# Side-chain swaps in a minibinder for 4a-hydroxytetrahydrobiopterin dehydratase

The surface covered on this target, 4a-hydroxytetrahydrobiopterin dehydratase from a Deltaproteobacteria bacterium, takes in the end of its last helix and the tail that follows. It also includes a short stretch near the N-terminus and a mid-chain loop leading into a helix.

Target sequence: MQKTSDIDAMTTLTVSRDGLTREELAHELQLLGKRWSVVSGELRLELLGTMAKTGMVAAFAGALAEEINHHPRILLEYAGLRLMVHTQDATTVTVMDLVYAARLEQWLRSNTWPEKR

Starting 78-residue binder: DNYDFEEQLEFKDSKGNKVVAKVFIEKKGPSVYEVLAIFDVNGEEWELRMTIKEKITSFKELMSVIIENIKEAIKDIQ

The two are predicted to dock like this:
Amino acid sequence: MQKTSDIDAMTTLTVSRDGLTREELAHELQLLGKRWSVVSGELRLELLGTMAKTGMVAAFAGALAEEINHHPRILLEYAGLRLMVHTQDATTVTVMDLVYAARLEQWLRSNTWPEKR
Amino acid sequence: DNYDFEEQLEFKDSKGNKVVAKVFIEKKGPSVYEVLAIFDVNGEEWELRMTIKEKITSFKELMSVIIENIKEAIKDIQ
């Protein structure tokens, strides 16, 4: 995969089950921002906020999952939301996981979602 | 990060508290701006990444839009 320049470029990648190298993943993760991490081969999103606000994120995440046919696990709690996306039978983050995360992050940035440093 | 310029903004939030924000701005197209804002709330440092898709005709107008986005985000923190 060619390194992308920003989140917008990331959303336009051709969806595939191809895994990222460690270097590619580190580059794209930096572009996604601090609310994203990789844990056990999964892209993970962490959000703090009221359940009313994080519930809206969960609703968009569900609609996005249906749109691109790639489905995360979502944990919605009092203090926040945790979302995990991975590709079945993949041992690393794939281009499909990355496209999902990029689309969700693009939405978050358009909705002015802050994060603590 | 690729940005075209940075600014420091001072304003009051909806509760009258002084906010100082450092903002990094990249113009991605004629009406598209990518902005990273860094600011303190209650002694903690926060960041806000925002995409502004609006026709903006002046520097002052762009700063006003950025400030309003930061103010809105601060409501969610407090």

All structures here are models, and their effects on binding are computed rather than measured. Each candidate is compared with the template, the best design so far. The first template is the starting binder, which the models cannot place on the target with confidence.

## Candidate 1: T51->I

T51->I raises predicted affinity and becomes the template. A defined placement emerges, with I51, on binder strand 4, resting against target Q106 and R109 and forming a backbone hydrogen bond with R109. Isoleucine probably suits the hydrocarbon portions of those long side chains better than polar threonine does.

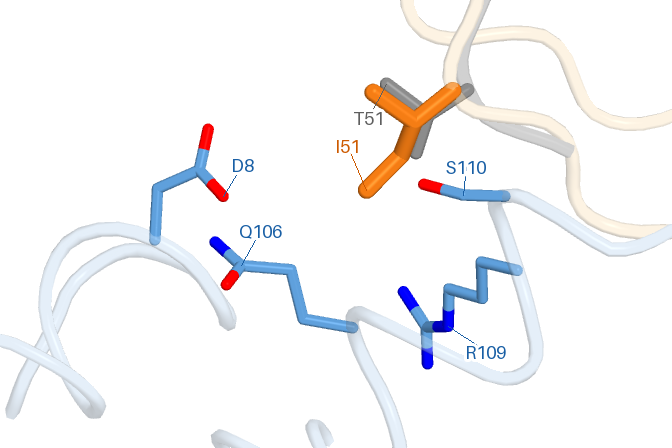
T51->I near target Q106 and R109, with the old side chain gray, the new one orange and target residues blue. These views use one predicted model apiece and draw its polar contacts as dashes; some don't hold up in repeat predictions, and the text doesn't count them.

## Candidate 2: K28->R

Predicted affinity is essentially unchanged by K28->R, so the template stays. K28, on strand 2, forms a salt bridge with target D6, whereas arginine only grazes D6 and D8. Keeping a positive charge near these acids may be enough.

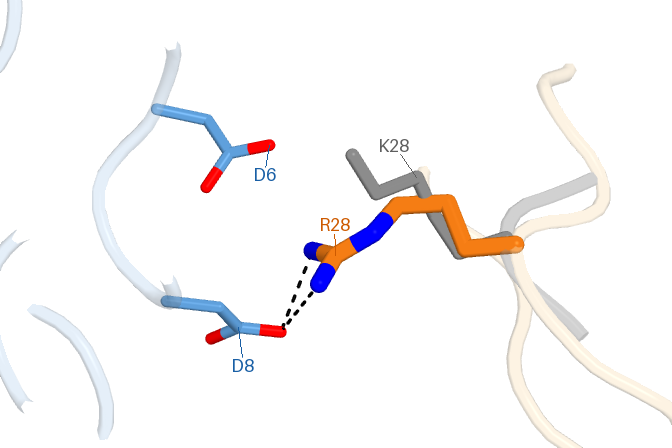
K28->R beside target D6 and D8.

## Candidate 3: W46->Y

With W46->Y, predicted affinity is much lower. W46, on strand 4, lies across target P114, E115 and K116, and the tyrosine variant has no reliable placement. In this template, the smaller ring may cover too little of the tail.

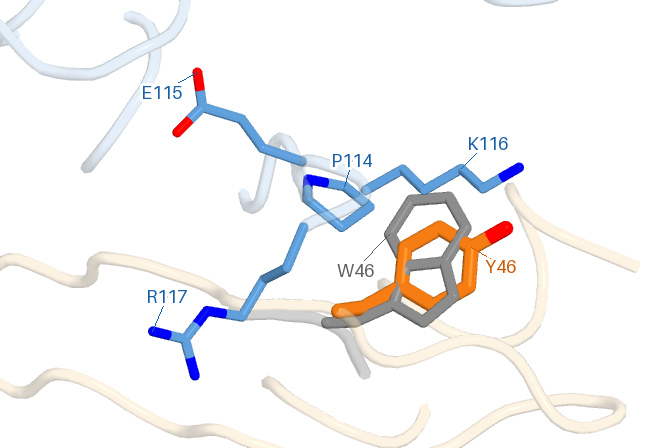
W46->Y beside target P114 through R117.

## Candidate 4: E72->D

E72->D lowers predicted affinity and leaves the docking uncertain. E72, on the binder helix, only brushes target T112, so its contacts hardly explain the loss. Aspartate's weaker preference for helices might contribute.

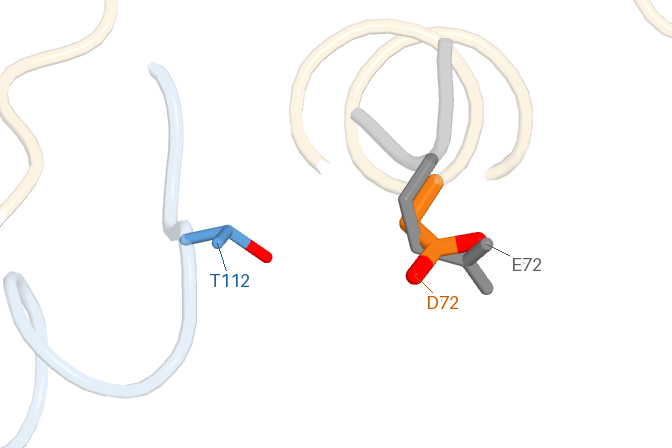
E72->D near target T112.

## Candidate 5: I38->Y and E44->D

Together, I38->Y and E44->D give far lower predicted affinity. In the template, I38 on strand 3 leans against target R117, and E44 on strand 4 pairs with target K116. The variant has no dependable position. A bulky ring could crowd R117, or a shorter acid could fall short of K116.

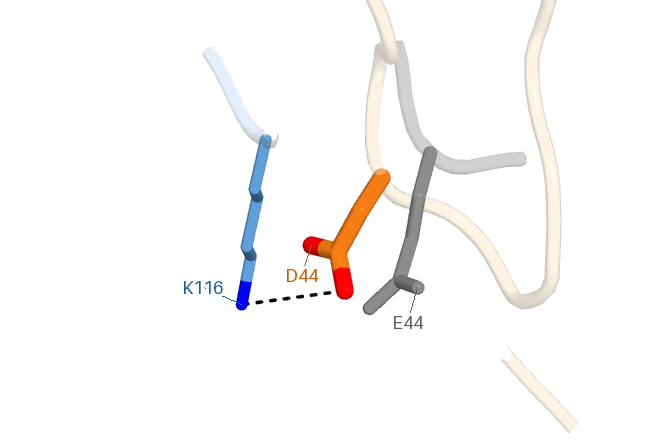
E44->D beside target K116.

## Candidate 6: I38->F, E44->N and R49->S

Predicted affinity drops sharply for I38->F, E44->N and R49->S, and no clear binding mode remains. Position 38 again takes a ring, position 44 loses the charge that attracts target K116, and position 49 loses the long side chain lying against target R109. Their effects cannot be separated.

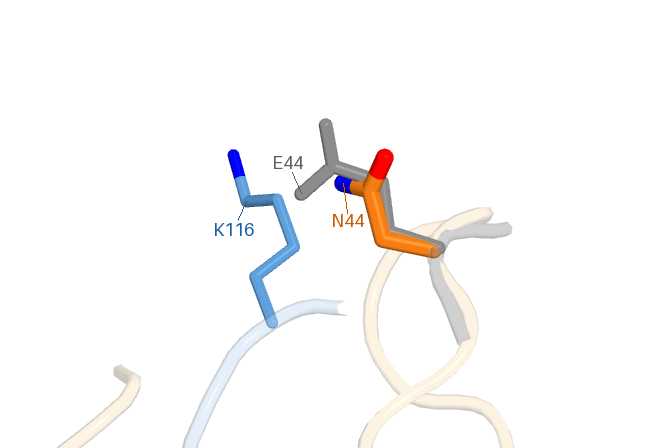
E44->N near target K116, with the variant laid onto the template's pose.

## Candidate 7: R49->L

R49->L alone makes predicted affinity much lower, with no trustworthy docking. R49, on strand 4, touches target R109 despite their like charges, yet removing that apparent repulsion does not help. Arginine's length and flat head group may matter more, since arginines can stack.

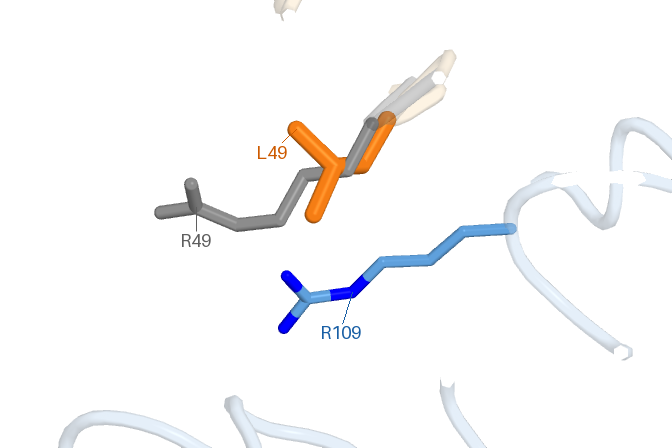
R49->L beside target R109.

## Candidate 8: K28->I and W46->K

The pairing of K28->I and W46->K leaves predicted affinity far lower and the placement unresolved. Isoleucine cannot keep the salt bridge to target D6. Lysine replaces the ring over target P114 through K116 with a positive charge that K116 may repel. Either could be responsible.

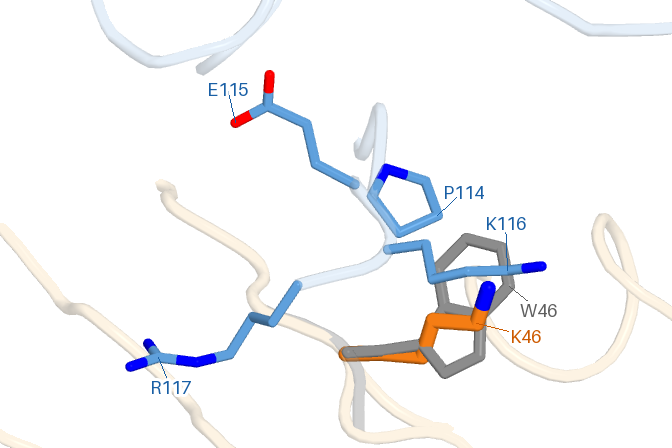
W46->K near target P114 through R117, with the variant overlaid on the template's pose.

## Candidate 9: I77->E

Predicted affinity is lower with I77->E. I77, near the end of the binder helix, sits against target P114, while the glutamate variant cannot be placed reliably. Proline's nonpolar ring probably needs a hydrophobic partner here.

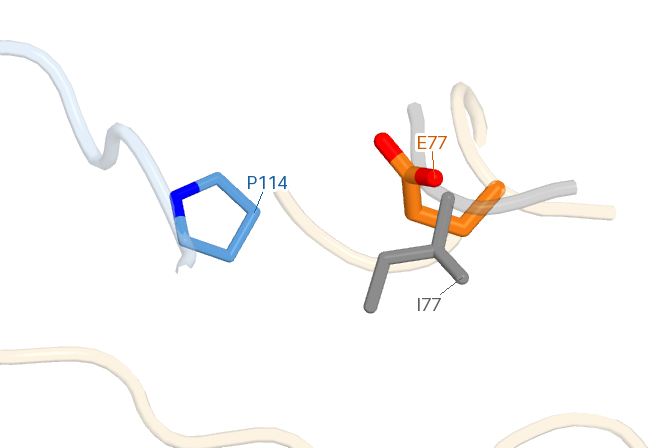
I77->E beside target P114.

## Candidate 10: E45->V, E47->D and I77->N

A large fall in predicted affinity follows E45->V, E47->D and I77->N, and the docking becomes uncertain. The template's E45 and E47 both form salt bridges with target R117, while their backbones bond to R117 and E115, respectively. The swaps remove one acid, shorten the other and put a polar group by target P114, all plausible costs.

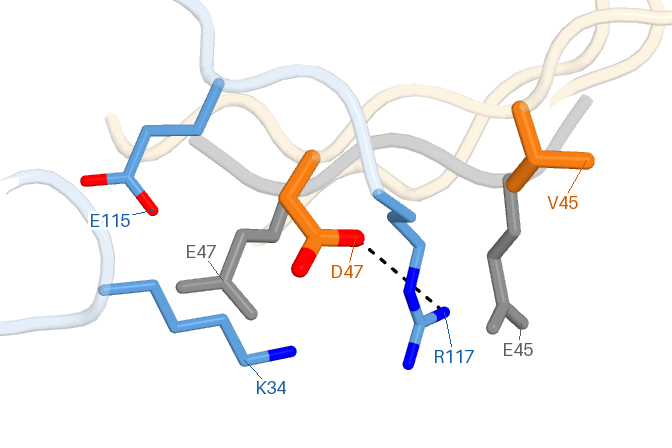
E45->V and E47->D with target K34, E115 and R117.

## Candidate 11: E44->K, R49->E and A73->V

For E44->K, R49->E and A73->V, predicted affinity is much lower, without a credible placement. Lysine brings a like charge toward target K116, and valine adds bulk where the helix's A73 meets target P114. Glutamate could in principle attract target R109, but any benefit fails to rescue the combination.

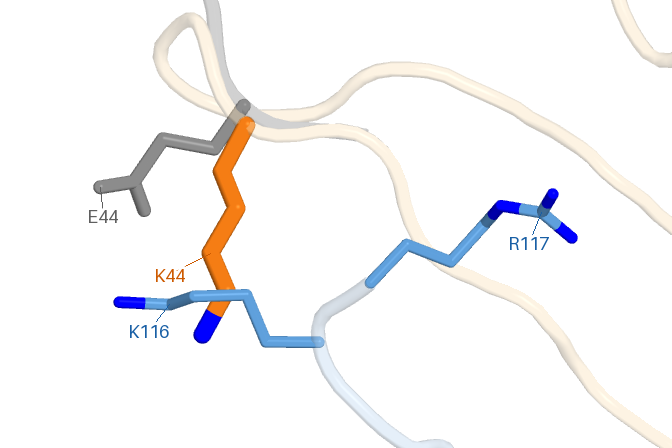
E44->K near target K116 and R117, with the variant superimposed on the template's pose.

## Candidate 12: E34->R, V35->A and D76->I

E34->R, V35->A and D76->I make predicted affinity much higher, and all enter the template. On the helix, position 76 trades a salt bridge with target K53 for nonpolar contact with target W113 and P114. Binder A73 also gains contact with target T112, and binder K75 hydrogen-bonds through its backbone to target K53.

On strand 3, R34 removes an acid from beside target D6 and D8, though neither it nor A35 makes a lasting contact. Hydrophobic burial and reduced repulsion are both plausible explanations, and no swap is isolated.

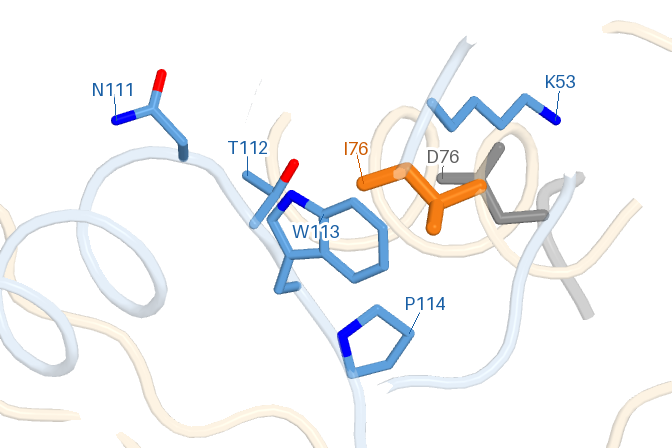
D76->I with target K53, W113 and P114.

## Candidate 13: V20->I and W46->Y

Combining V20->I with W46->Y lowers predicted affinity. Position 20, on strand 2, does not engage the target in either form. Y46 keeps tryptophan's contact with target K116 but loses P114 and E115, which may explain the decline.

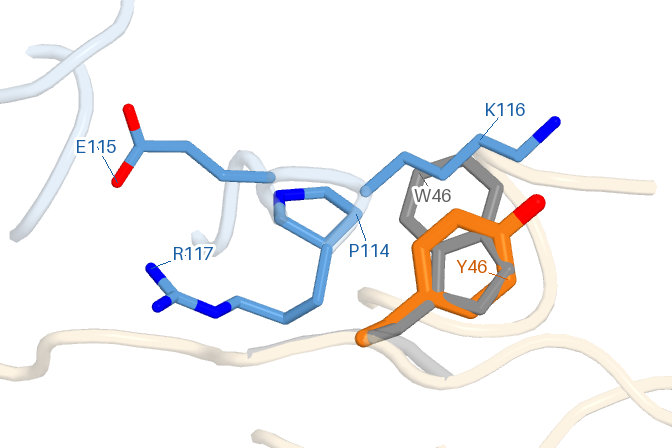
W46->Y alongside target P114 through R117.

## Candidate 14: W46->Y, I70->L and K75->E

Predicted affinity is far lower after W46->Y, I70->L and K75->E. Y46 reaches target E115 and K116 but misses P114, and position 70 stays out of the interface. Position 75 loses its backbone hydrogen bond to target K53, and binder I51 loses target Q106. These scattered losses suggest a shifted fit.

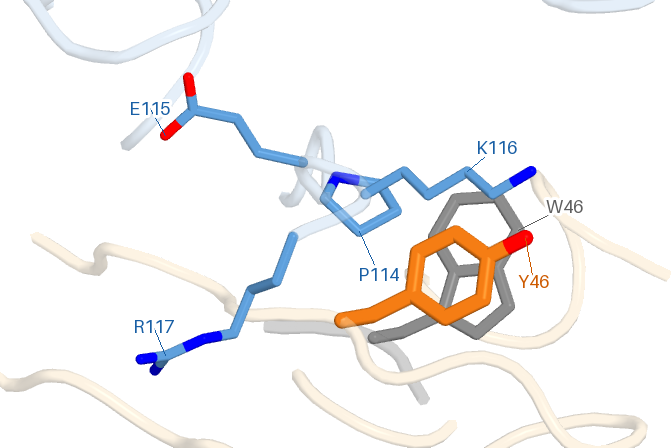
W46->Y next to target P114 through R117.

## Candidate 15: W46->Y, L48->A and F59->Y

With W46->Y, L48->A and F59->Y, predicted affinity is higher, and this set is carried forward. Y46 again misses target P114, while A48 retains leucine's contacts with target T112 and P114. Position 59 has no persistent target contact.

Binder E47 now rests against target E115 and binder M50 against T112, although the contacts of binder E72 with T112 and binder K75 with target K53 disappear. The smaller A48 may let strand 4 settle closer, making tyrosine workable, but that remains an inference.

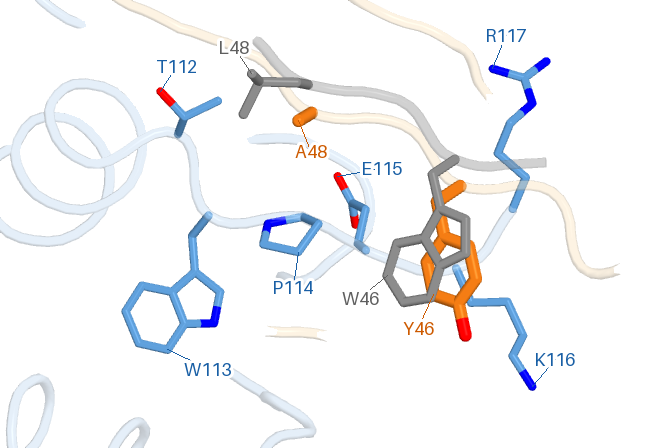
W46->Y and L48->A along target T112 through R117.

## Candidate 16: E26->K and V32->D

E26->K and V32->D lift predicted affinity and join the template. Neither position, on strands 2 and 3 respectively, holds a contact with the target before or after. However, binder K28 and R34 gain salt bridges to target D8, so the swaps may act indirectly by repositioning those neighbors.

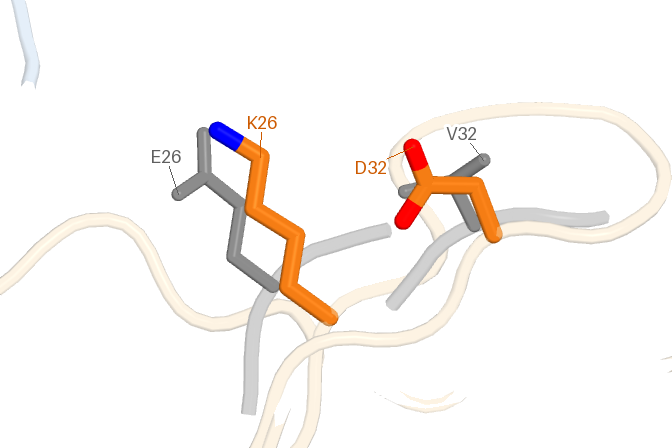
E26->K and V32->D, with no target residue close enough to draw.

## Candidate 17: M50->D

M50->D sends predicted affinity much lower. Methionine, on strand 4, nestles against target T112, whereas aspartate only skims R109 and T112. The salt bridges from binder K28 and R34 to target D6 and D8 vanish.

Binder Y46 gains target P114, and binder K53 bonds to the backbone of target R109 and S110, without compensating. A short, charged side chain seems unable to replace methionine's nonpolar packing.

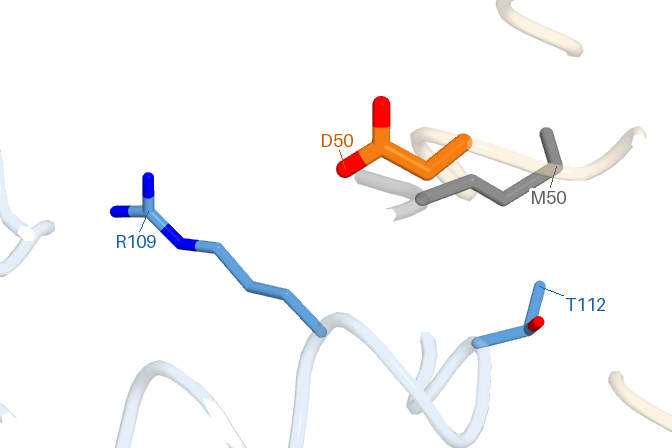
M50->D near target R109 and T112.

## Candidate 18: A48->S, I51->W and I76->W

Much lower predicted affinity results from A48->S, I51->W and I76->W. S48 keeps target P114 and hydrogen-bonds to the T112 backbone. W76 adds contacts with target M56 and N111, and binder K75 regains its bond to target K53.

However, W51 loses both the packing and the backbone hydrogen bond with target R109, and binder M50 leaves T112. Disturbed strand pairing may outweigh the added contacts, though no single swap can be blamed.

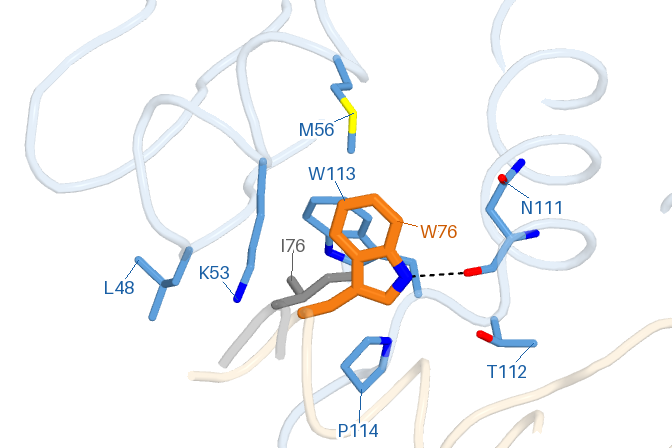
I76->W among target K53, M56, N111, W113 and P114.

## What the predictions favor

The best design is candidate 16, with a confidently modelled interface and far higher predicted affinity than the start. It carries E26->K, V32->D, E34->R, V35->A, W46->Y, L48->A, T51->I, F59->Y and D76->I.

Final binder: DNYDFEEQLEFKDSKGNKVVAKVFIKKKGPSDYRALAIFDVNGEEYEARMIIKEKITSYKELMSVIIENIKEAIKIIQ

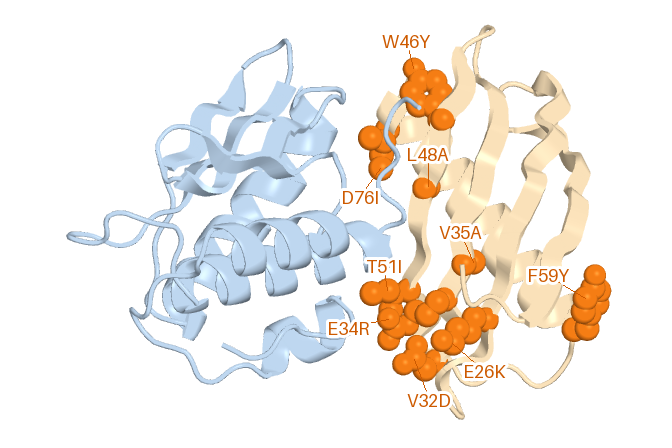
The final complex, with the target pale blue, the binder pale orange and side chains that differ from the start as orange spheres.

The predictions favor a binder strand running along the target's tail, with backbone hydrogen bonds from binder E45, E47 and I51 to target R117, E115 and R109. Its side chains include isoleucine at 51, methionine at 50 and arginine at 49. Tryptophan is preferred at 46, except in the combination containing A48 and Y59.

Nonpolar binder A48, A73, I76 and I77 surround target T112 through P114, and binder I38 supports target R117. Long acids at binder 44, 45 and 47 meet target K116 and R117, while positive residues at 28 and 34 meet target D6 and D8.

The single swaps argue against acids at binder 50 or 77, aspartate at 72 and leucine at 49. The combined swaps warn, less firmly, against large rings at 38, 51 or 76 and against shortening or removing the acids that face the tail.